# A nanobody against Migration and invasion enhancer 1

The target, Migration and invasion enhancer 1: MSSSGGDGAGSGGTEPGDGCGNGSGSGSERRVHIMVEYCEPCGFGATYEELASAVKEEYPDIEIESRLGGTGAFEIEINGQLVFSKLENGGFPYEKDLMEAIRRARNGEPLHKITNSRPPCVLL

The starting nanobody, numbered sequentially along its chain: DVQLQASGGGSVQAGGSLRLSCVASQNISENAAYGWYRQVPGSQRERVALIANELIMSAGSVEGRFTISRDNAKNSIYLQMNNLKPEDSAVYYCRAKDDREYWGQGTQVTVSS

In silico complex, binder last:
Amino acid sequence: MSSSGGDGAGSGGTEPGDGCGNGSGSGSERRVHIMVEYCEPCGFGATYEELASAVKEEYPDIEIESRLGGTGAFEIEINGQLVFSKLENGGFPYEKDLMEAIRRARNGEPLHKITNSRPPCVLL
Amino acid sequence: DVQLQASGGGSVQAGGSLRLSCVASQNISENAAYGWYRQVPGSQRERVALIANELIMSAGSVEGRFTISRDNAKNSIYLQMNNLKPEDSAVYYCRAKDDREYWGQGTQVTVSS
């Protein structure tokens, strides 16, 4: 009949519970940093925001940030390695190719440059 | 006060095609992001395809089958949906975002097996 005082009170306020098991397995994911260098006067700010949002939806723990670039720039680096260049390719990357590059980086696999950009009418 | 009007939904058999249209009531910045999203009851709204300037991003589940496009002269965006599957059944919403975010009321797409 004496069980008052367990509720609402911070009964867990004693020693911090260490009940969070460290269950991370071997082959843990590597940290991935994405830097997008883009031309803000070109209006690519909104473009960056949508790309960043899509990446974060798929990989919520990814660090992605931007910096201003020169005219026409939309340059994507993963862990300091350039994986896509609009200045070289003339277009924008497909999401599938970007997500694959990110998956490879998280797994410690070699990164490859993305050379495929929207060629619906012409194959070169 | 931009309003988006989505249309073009309907019922089709698996393997069929539909073209969705979304017309904005006013000119929105050319640098705005435009997109199509879909939602089934009880689930979160998910991105289907977007276009921001020349960037096109399409969900993997629709890549190669759906094509987003934009006609700035008509303040419109489109979603061409080919090789439809029952899994594509949902309410499809168009979205436009510049400083503010605008949503259409949605158009139902139903794909029968």

Every structure and every shift in binding described here comes from computation, not from experiment.

## CDR1 and CDR2 at the target surface

We begin with E54W, in the binder's CDR2, and predicted binding is sharply reduced. In the parent, our best design so far, this glutamate rests against target F92 and hydrogen-bonds through its backbone to target R118. With tryptophan there, the complex cannot be modelled reliably. A backbone bond could in principle survive the swap, so the bulky ring or the lost charge is the likelier problem.

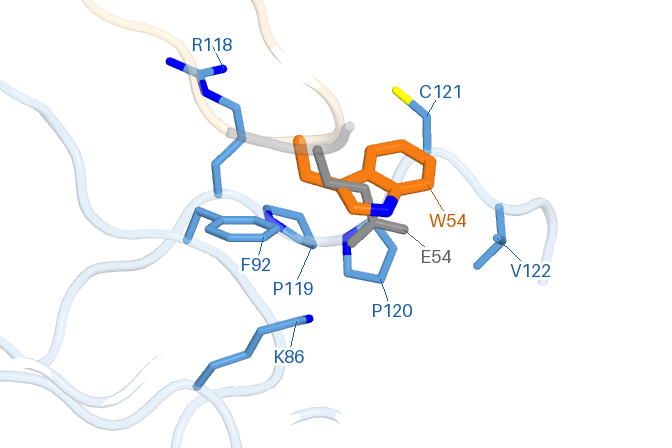
E54W near target F92, R118 and C121, with the old side chain in gray, the new one in orange and target residues in blue. Dashes in these pictures mark polar contacts in a single prediction; the text counts only contacts that most of the models share.

Next comes A33L, in CDR1, which is computed to be strongly unfavorable. The alanine's methyl group lies against target E50, while the leucine version finds no dependable pose. We can infer that a larger, greasy side chain sits poorly beside that acid.

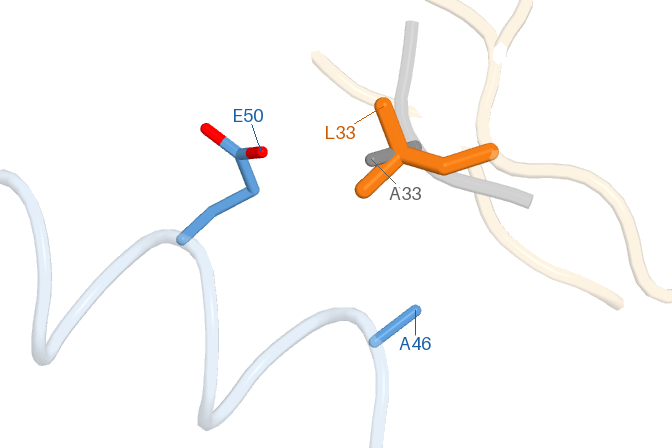
A33L with target A46 and E50.

Now take N31K in CDR1 together with L55D in CDR2. This candidate ranks far lower. Binder N31 had leaned on target G43, and binder L55 on target T47, L51 and F92; afterwards there is no trustworthy complex to inspect. Burying a carboxylate in that largely hydrophobic patch would be costly, which makes the aspartate a suspect, though we cannot separate the two mutations.

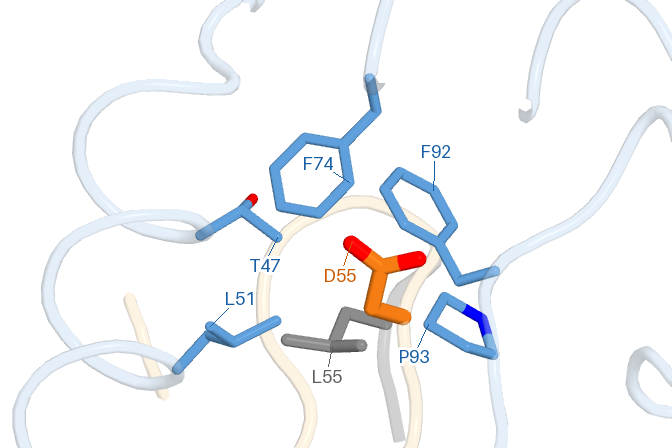
L55D, laid onto the parent's pose, with target T47, L51, F74, F92 and P93.

With L50G, in CDR2, predicted binding is improved. The leucine had pressed against target E50, which the glycine only grazes. Binder A33 also loses touch with that glutamate, while the framework residue R47 gains a contact with target A54. Perhaps removing a hydrophobic group from beside a charge lets the surfaces settle together more comfortably. This candidate becomes the parent.

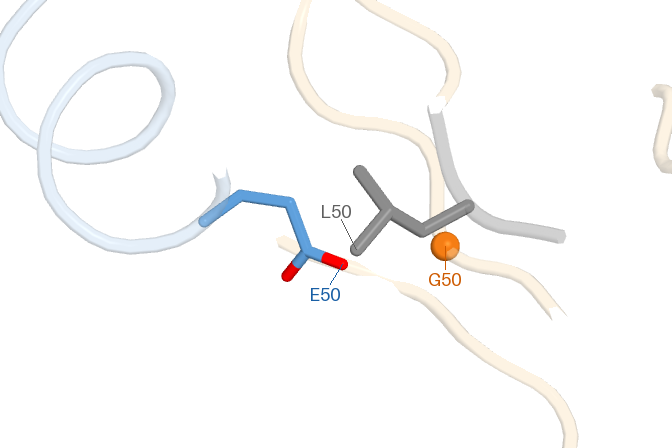
L50G with target E50.

## CDR2 and its neighbors along the helix

We now combine N53H and M57L, both in CDR2, and the pair is predicted to be beneficial. The asparagine had hydrogen-bonded to target T47 and the backbone of G43. Histidine gives up T47, bonds to the backbones of both C42 and G43, and still lies against target F44. At binder position 57, leucine keeps methionine's contacts with target E50, L51 and E95 but lets go of A54. Elsewhere, binder A33 returns to target E50, and binder E54 stops packing against target C121. We cannot say which mutation earns the gain, and both are carried forward.

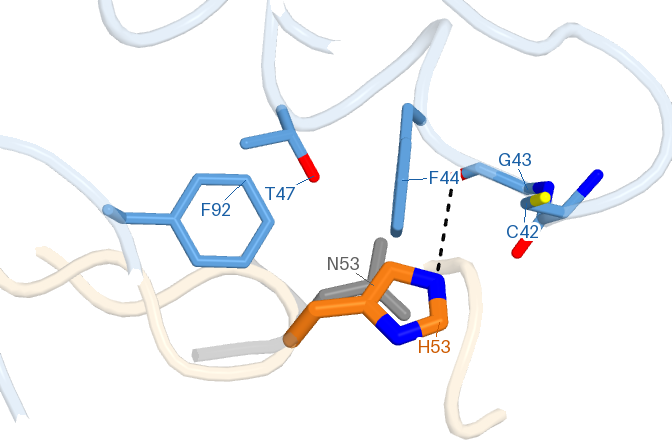
N53H with target C42, G43, F44, T47 and F92.

For N31Q in CDR1 with A59Y in CDR2, the computed effect is heavily unfavorable. In the parent, binder N31 sits against target G43, and binder A59 just brushes target E95. The candidate has no reliable pose. Tyrosine adds far more bulk than glutamine does and might crowd the interface, but that is a guess.

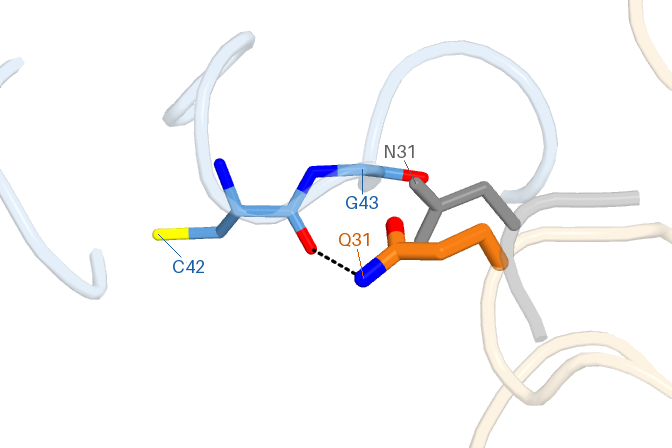
N31Q with target C42 and G43.

Staying in CDR2, we pair the reversion H53N with L55M, and the candidate ranks higher. Asparagine gives up the bond to target C42 and recovers the one to T47, keeping its hold on G43 and F44. In this parent, binder L55 reaches only target T47 and F92; methionine adds L51, F74 and P93. A long, flexible, nonpolar side chain plausibly fills this patch better, although the reversion may contribute too. We keep both in the new parent.

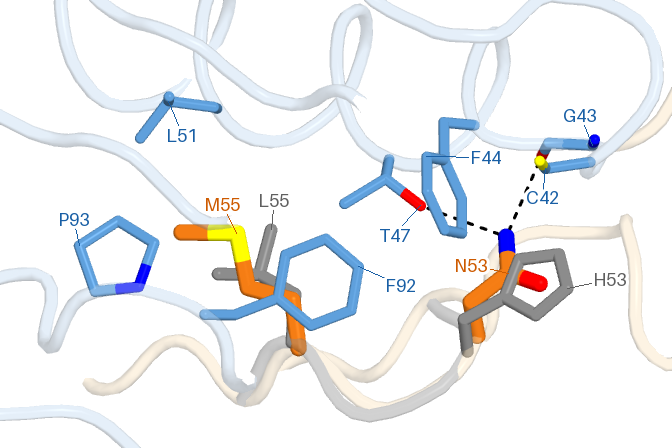
L55M and H53N with target G43, F44, T47, L51, F92 and P93.

Over in CDR1, E30S with N31F leaves predicted binding essentially unchanged. Binder position 30 has no lasting contact with the target either way. Binder N31 now only skims target C42, G43 and A46, and phenylalanine finds no steady partner. Binder A52 picks up target E50, while binder M55 loses target F74. These CDR1 positions seem to contribute little, and we keep the parent.

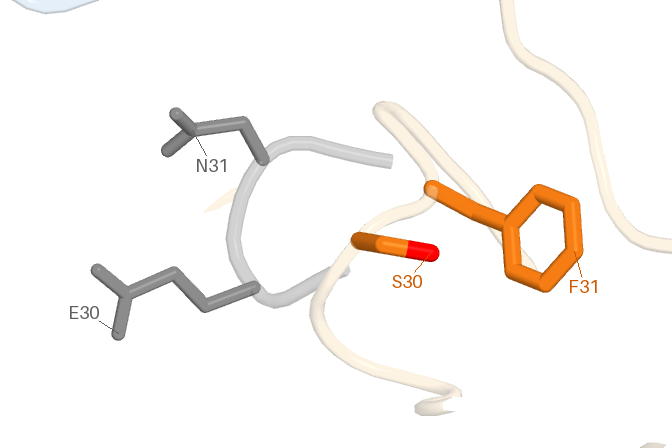
N31F and E30S, with the old binder laid onto the new pose and no target residue close enough to be drawn.

Consider L57I, in CDR2, which is predicted to be severely deleterious. Both isomers touch target E50 and E95, but isoleucine trades target L51 for A54. The effects spread. Binder R47 leaves target A54 and its salt bridge with E95, turning to target E50 and S53, while binder M55 loses target F74 and binder N53 gains F92. Isoleucine branches right next to the backbone, unlike leucine or methionine, and that shape may disturb how the loop seats against the helix.

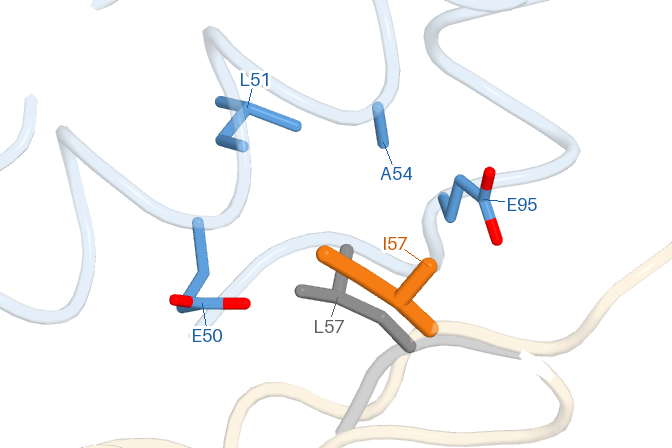
L57I with target E50, L51, A54 and E95.

When N31G and A33H go into CDR1 together, predicted binding is reduced. Glycine retains only a faint touch on target A46. Where alanine simply met target E50, histidine lies against A46, E49 and E50 and hydrogen-bonds to both acids. Binder R47 and M55 also gain contacts, with target E57 and E50 respectively. But binder A52 loses its backbone bond to target T47, and M55 slips off target P93. The larger residue may gain its new bonds by displacing CDR2, though the glycine could share the blame.

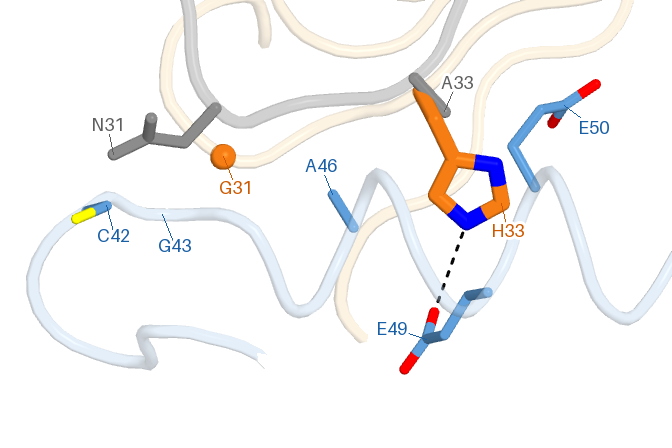
A33H and N31G with target G43, A46, E49 and E50.

## CDR3 and the edges of the interface

Here we make I56Y in CDR2 and R95I in CDR3, and the candidate ranks much lower. Binder I56 had rested on target R118, whereas tyrosine merely grazes target E95. Binder R95 had formed a salt bridge with target E50, which isoleucine cannot replace. The whole pose shifts, and binder M55 loses target F74. Leaving E50 without its positive partner is a plausible cost, but the tyrosine could also drive the shift.

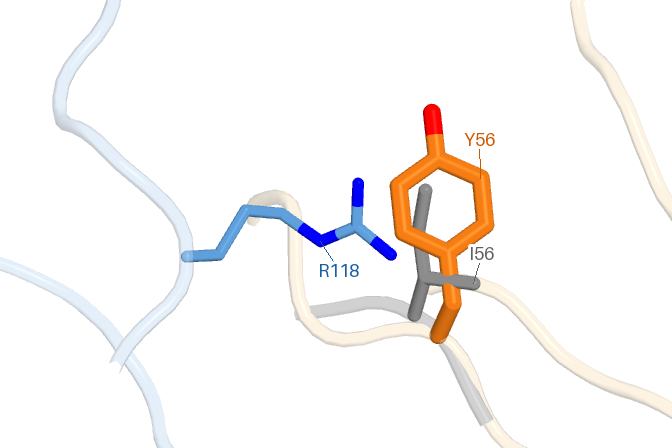
I56Y with target R118.

Also in CDR3, D99K is predicted to be neutral. Neither side chain makes a lasting contact with the target, so even a charge reversal appears to go unnoticed. The parent stays.

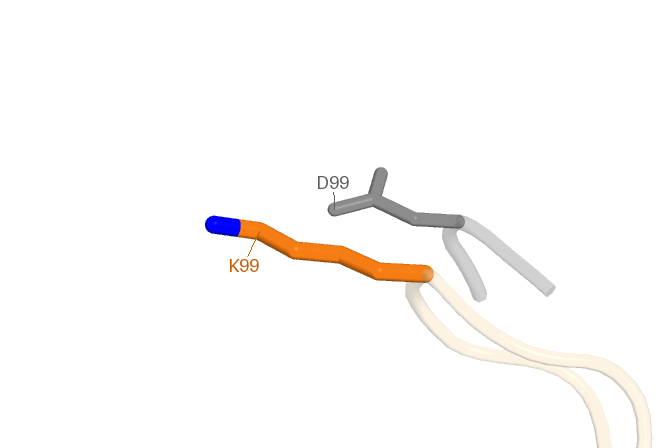
D99K, with no target residue close enough to be drawn.

On its own, the CDR1 mutation E30S ranks about level with the parent and is not kept. Glutamate and serine both stay clear of the target, in keeping with the earlier pairing.

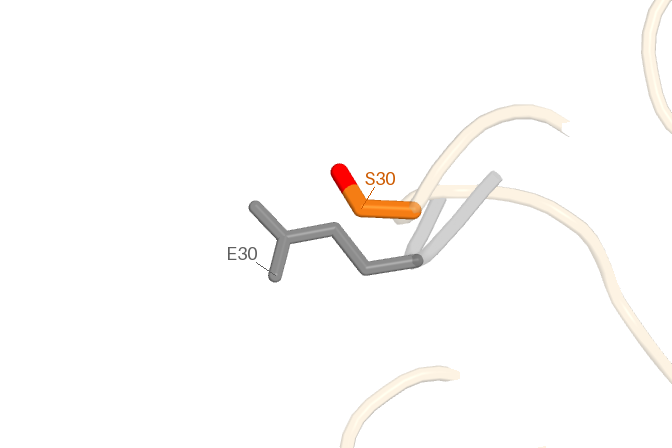
E30S, with no target residue close enough to be drawn.

Combine N31F with D99K, and predicted binding is again about unchanged. The phenylalanine loses asparagine's light touch on target C42, G43 and A46, and the lysine engages nothing steadily. Binder A52 gains target E50, while binder N53 and M55 lose target F44 and F74 respectively. Those particular contacts can apparently come and go at little cost. Neither mutation is carried forward.

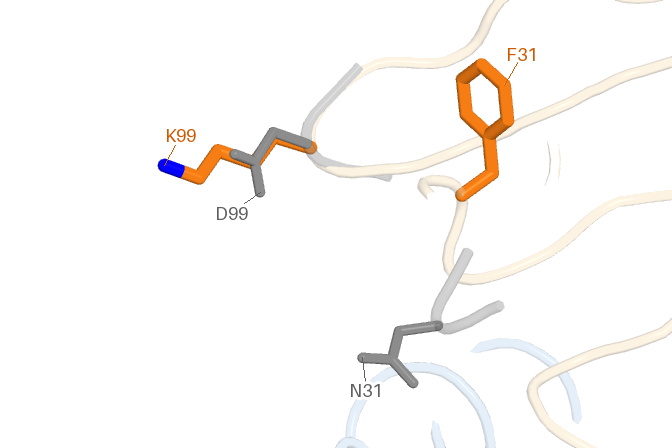
N31F and D99K, with the old binder laid onto the new pose and no target residue close enough to be drawn.

## CDR2 and the residues around target F92

Back in CDR2, N53T with E54V is computed to be highly unfavorable. Binder N53 had tied together target G43, F44 and T47. Binder E54 had rested on target F92, with hydrogen bonds to R118 and the backbone of C121. No credible pose remains. Both replacements branch next to the backbone and lack the original polar reach, so either could upset this stretch of the loop.

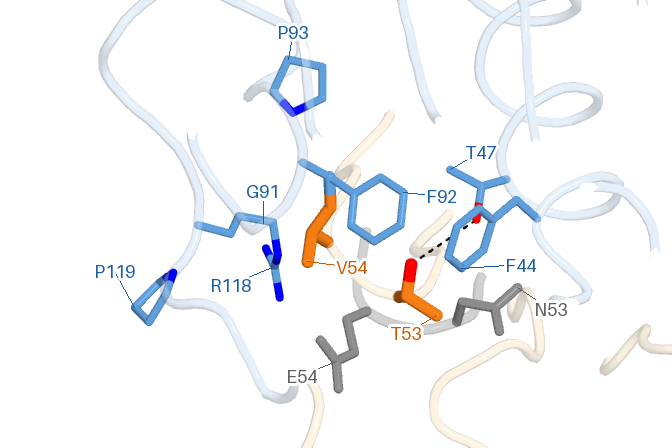
E54V and N53T with target F44, T47, F92, P93 and R118.

The next candidate carries A33F in CDR1 and M55Y in CDR2, and its predicted binding is greatly reduced. The parent has a small alanine against target E50 and a pliable methionine among target T47, L51, F74, F92 and P93. With rigid rings at both positions, the complex cannot be placed with confidence. Crowding is a reasonable inference, at either site or both.

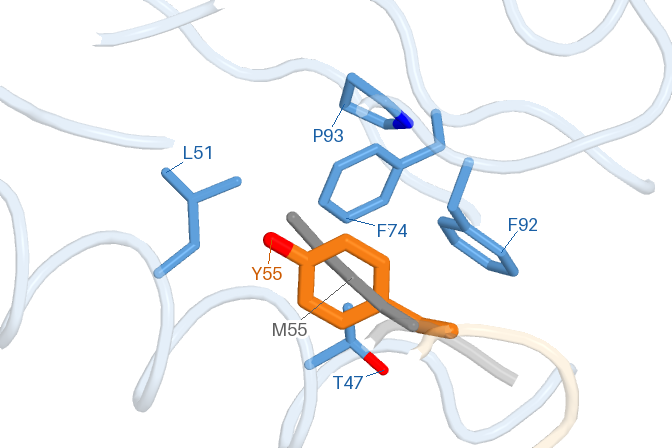
M55Y with target T47, L51, F74, F92 and P93.

N31A in CDR1 and I56L in CDR2 are together predicted to be neutral. Alanine drops the asparagine's glancing contacts, and leucine lies against target R118 just as isoleucine does. Binder A52 gains target E50, while binder M55 and L57 lose target F74 and E95 respectively. Position 56 seems to accept either aliphatic shape, and the parent stands.

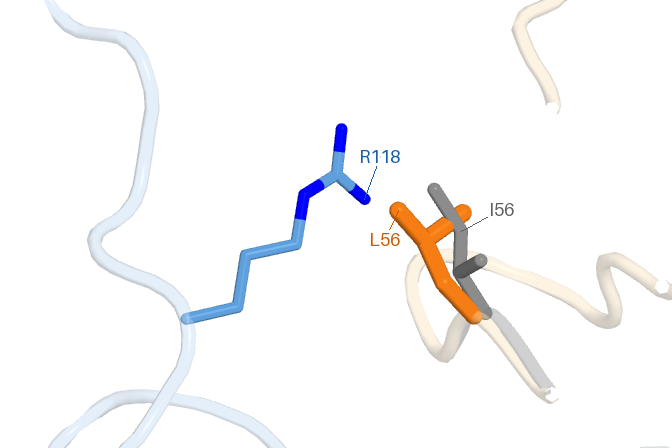
I56L with target R118.

Further along CDR2, L57G with S58T ranks far below the parent. Leucine had packed against target E50, L51 and E95, while glycine hardly reaches E95. Threonine loses the backbone hydrogen bond that serine made to that same glutamate. Binder R47 abandons target A54 and E57 for E50, and binder A52 loses its bond to target T47. New contacts from binder N53 to target F92 and binder E54 to target R118 do not compensate. This end of the loop probably loses its anchor, though we cannot divide the cost between the mutations.

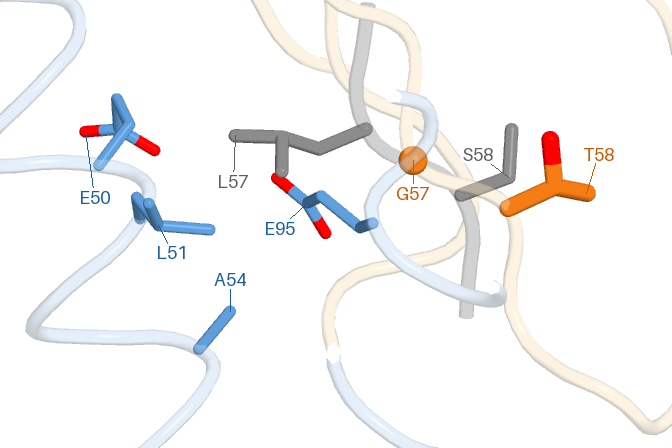
L57G and S58T with target E50, L51, A54 and E95.

Now shorten an acid in CDR2 with E54D, and the computed effect is negligible. Aspartate keeps the contact with target F92 and the backbone bond to R118, but no longer bonds to the backbone of C121. Binder N53 gains target F92, and binder A52 loses its bond to target T47. Set beside the tryptophan and valine candidates, this suggests that a modestly sized acid matters more than its exact length. We stay with the parent.

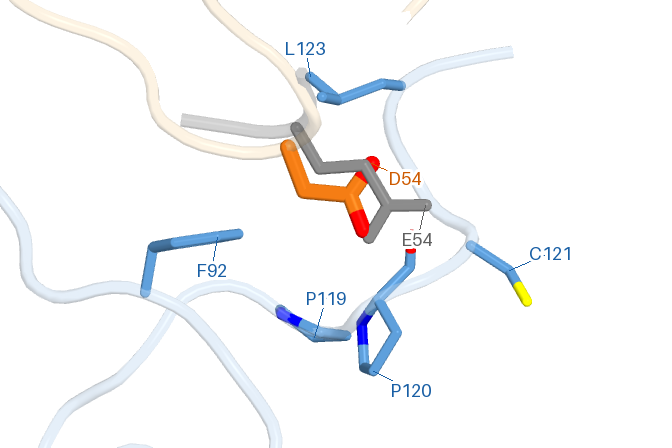
E54D with target F92, P119, P120, C121 and L123.

## What the target wants from a binder

The best design carries L50G, L55M and M57L. It ranks far higher than the starting nanobody, and its interface is predicted with confidence.

Its sequence is: DVQLQASGGGSVQAGGSLRLSCVASQNISENAAYGWYRQVPGSQRERVAGIANEMILSAGSVEGRFTISRDNAKNSIYLQMNNLKPEDSAVYYCRAKDDREYWGQGTQVTVSS

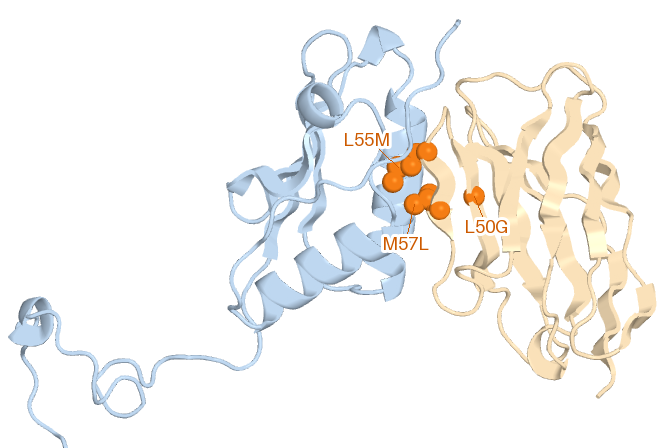
The whole final complex, with the target in pale blue, the binder in pale orange and the side chains that differ from the start as orange spheres.

The predictions favor an interface carried by CDR2, binder positions 52 to 58. At position 55 they favor a flexible hydrophobic side chain, methionine, for the patch formed by target T47, L51, F74, F92 and P93. At 57 they favor leucine against target L51, with the backbone of binder S58 bonding to target E95. Position 53 suits a polar residue, asparagine or histidine, that can bond to the target backbone around G43. Position 54 takes either acid, and 56 takes isoleucine or leucine against target R118.

Beside target E50, the predictions favor small residues: glycine at binder position 50 and alanine at 33. The best design also meets the target's acids with arginines, binder R95 pairing with target E50 and binder R47 with target E57 and E95, although neither arginine is tested alone. Binder positions 30 and 99 offer little, and 31 accepts phenylalanine or alanine without predicted gain.

The clearest things to avoid are leucine at binder position 33, tryptophan at 54 and isoleucine at 57. With less certainty, because they come from paired mutations, the predictions also disfavor other large residues at 33, an acid or an aromatic ring at 55, glycine at 57 and the loss of the arginine at 95.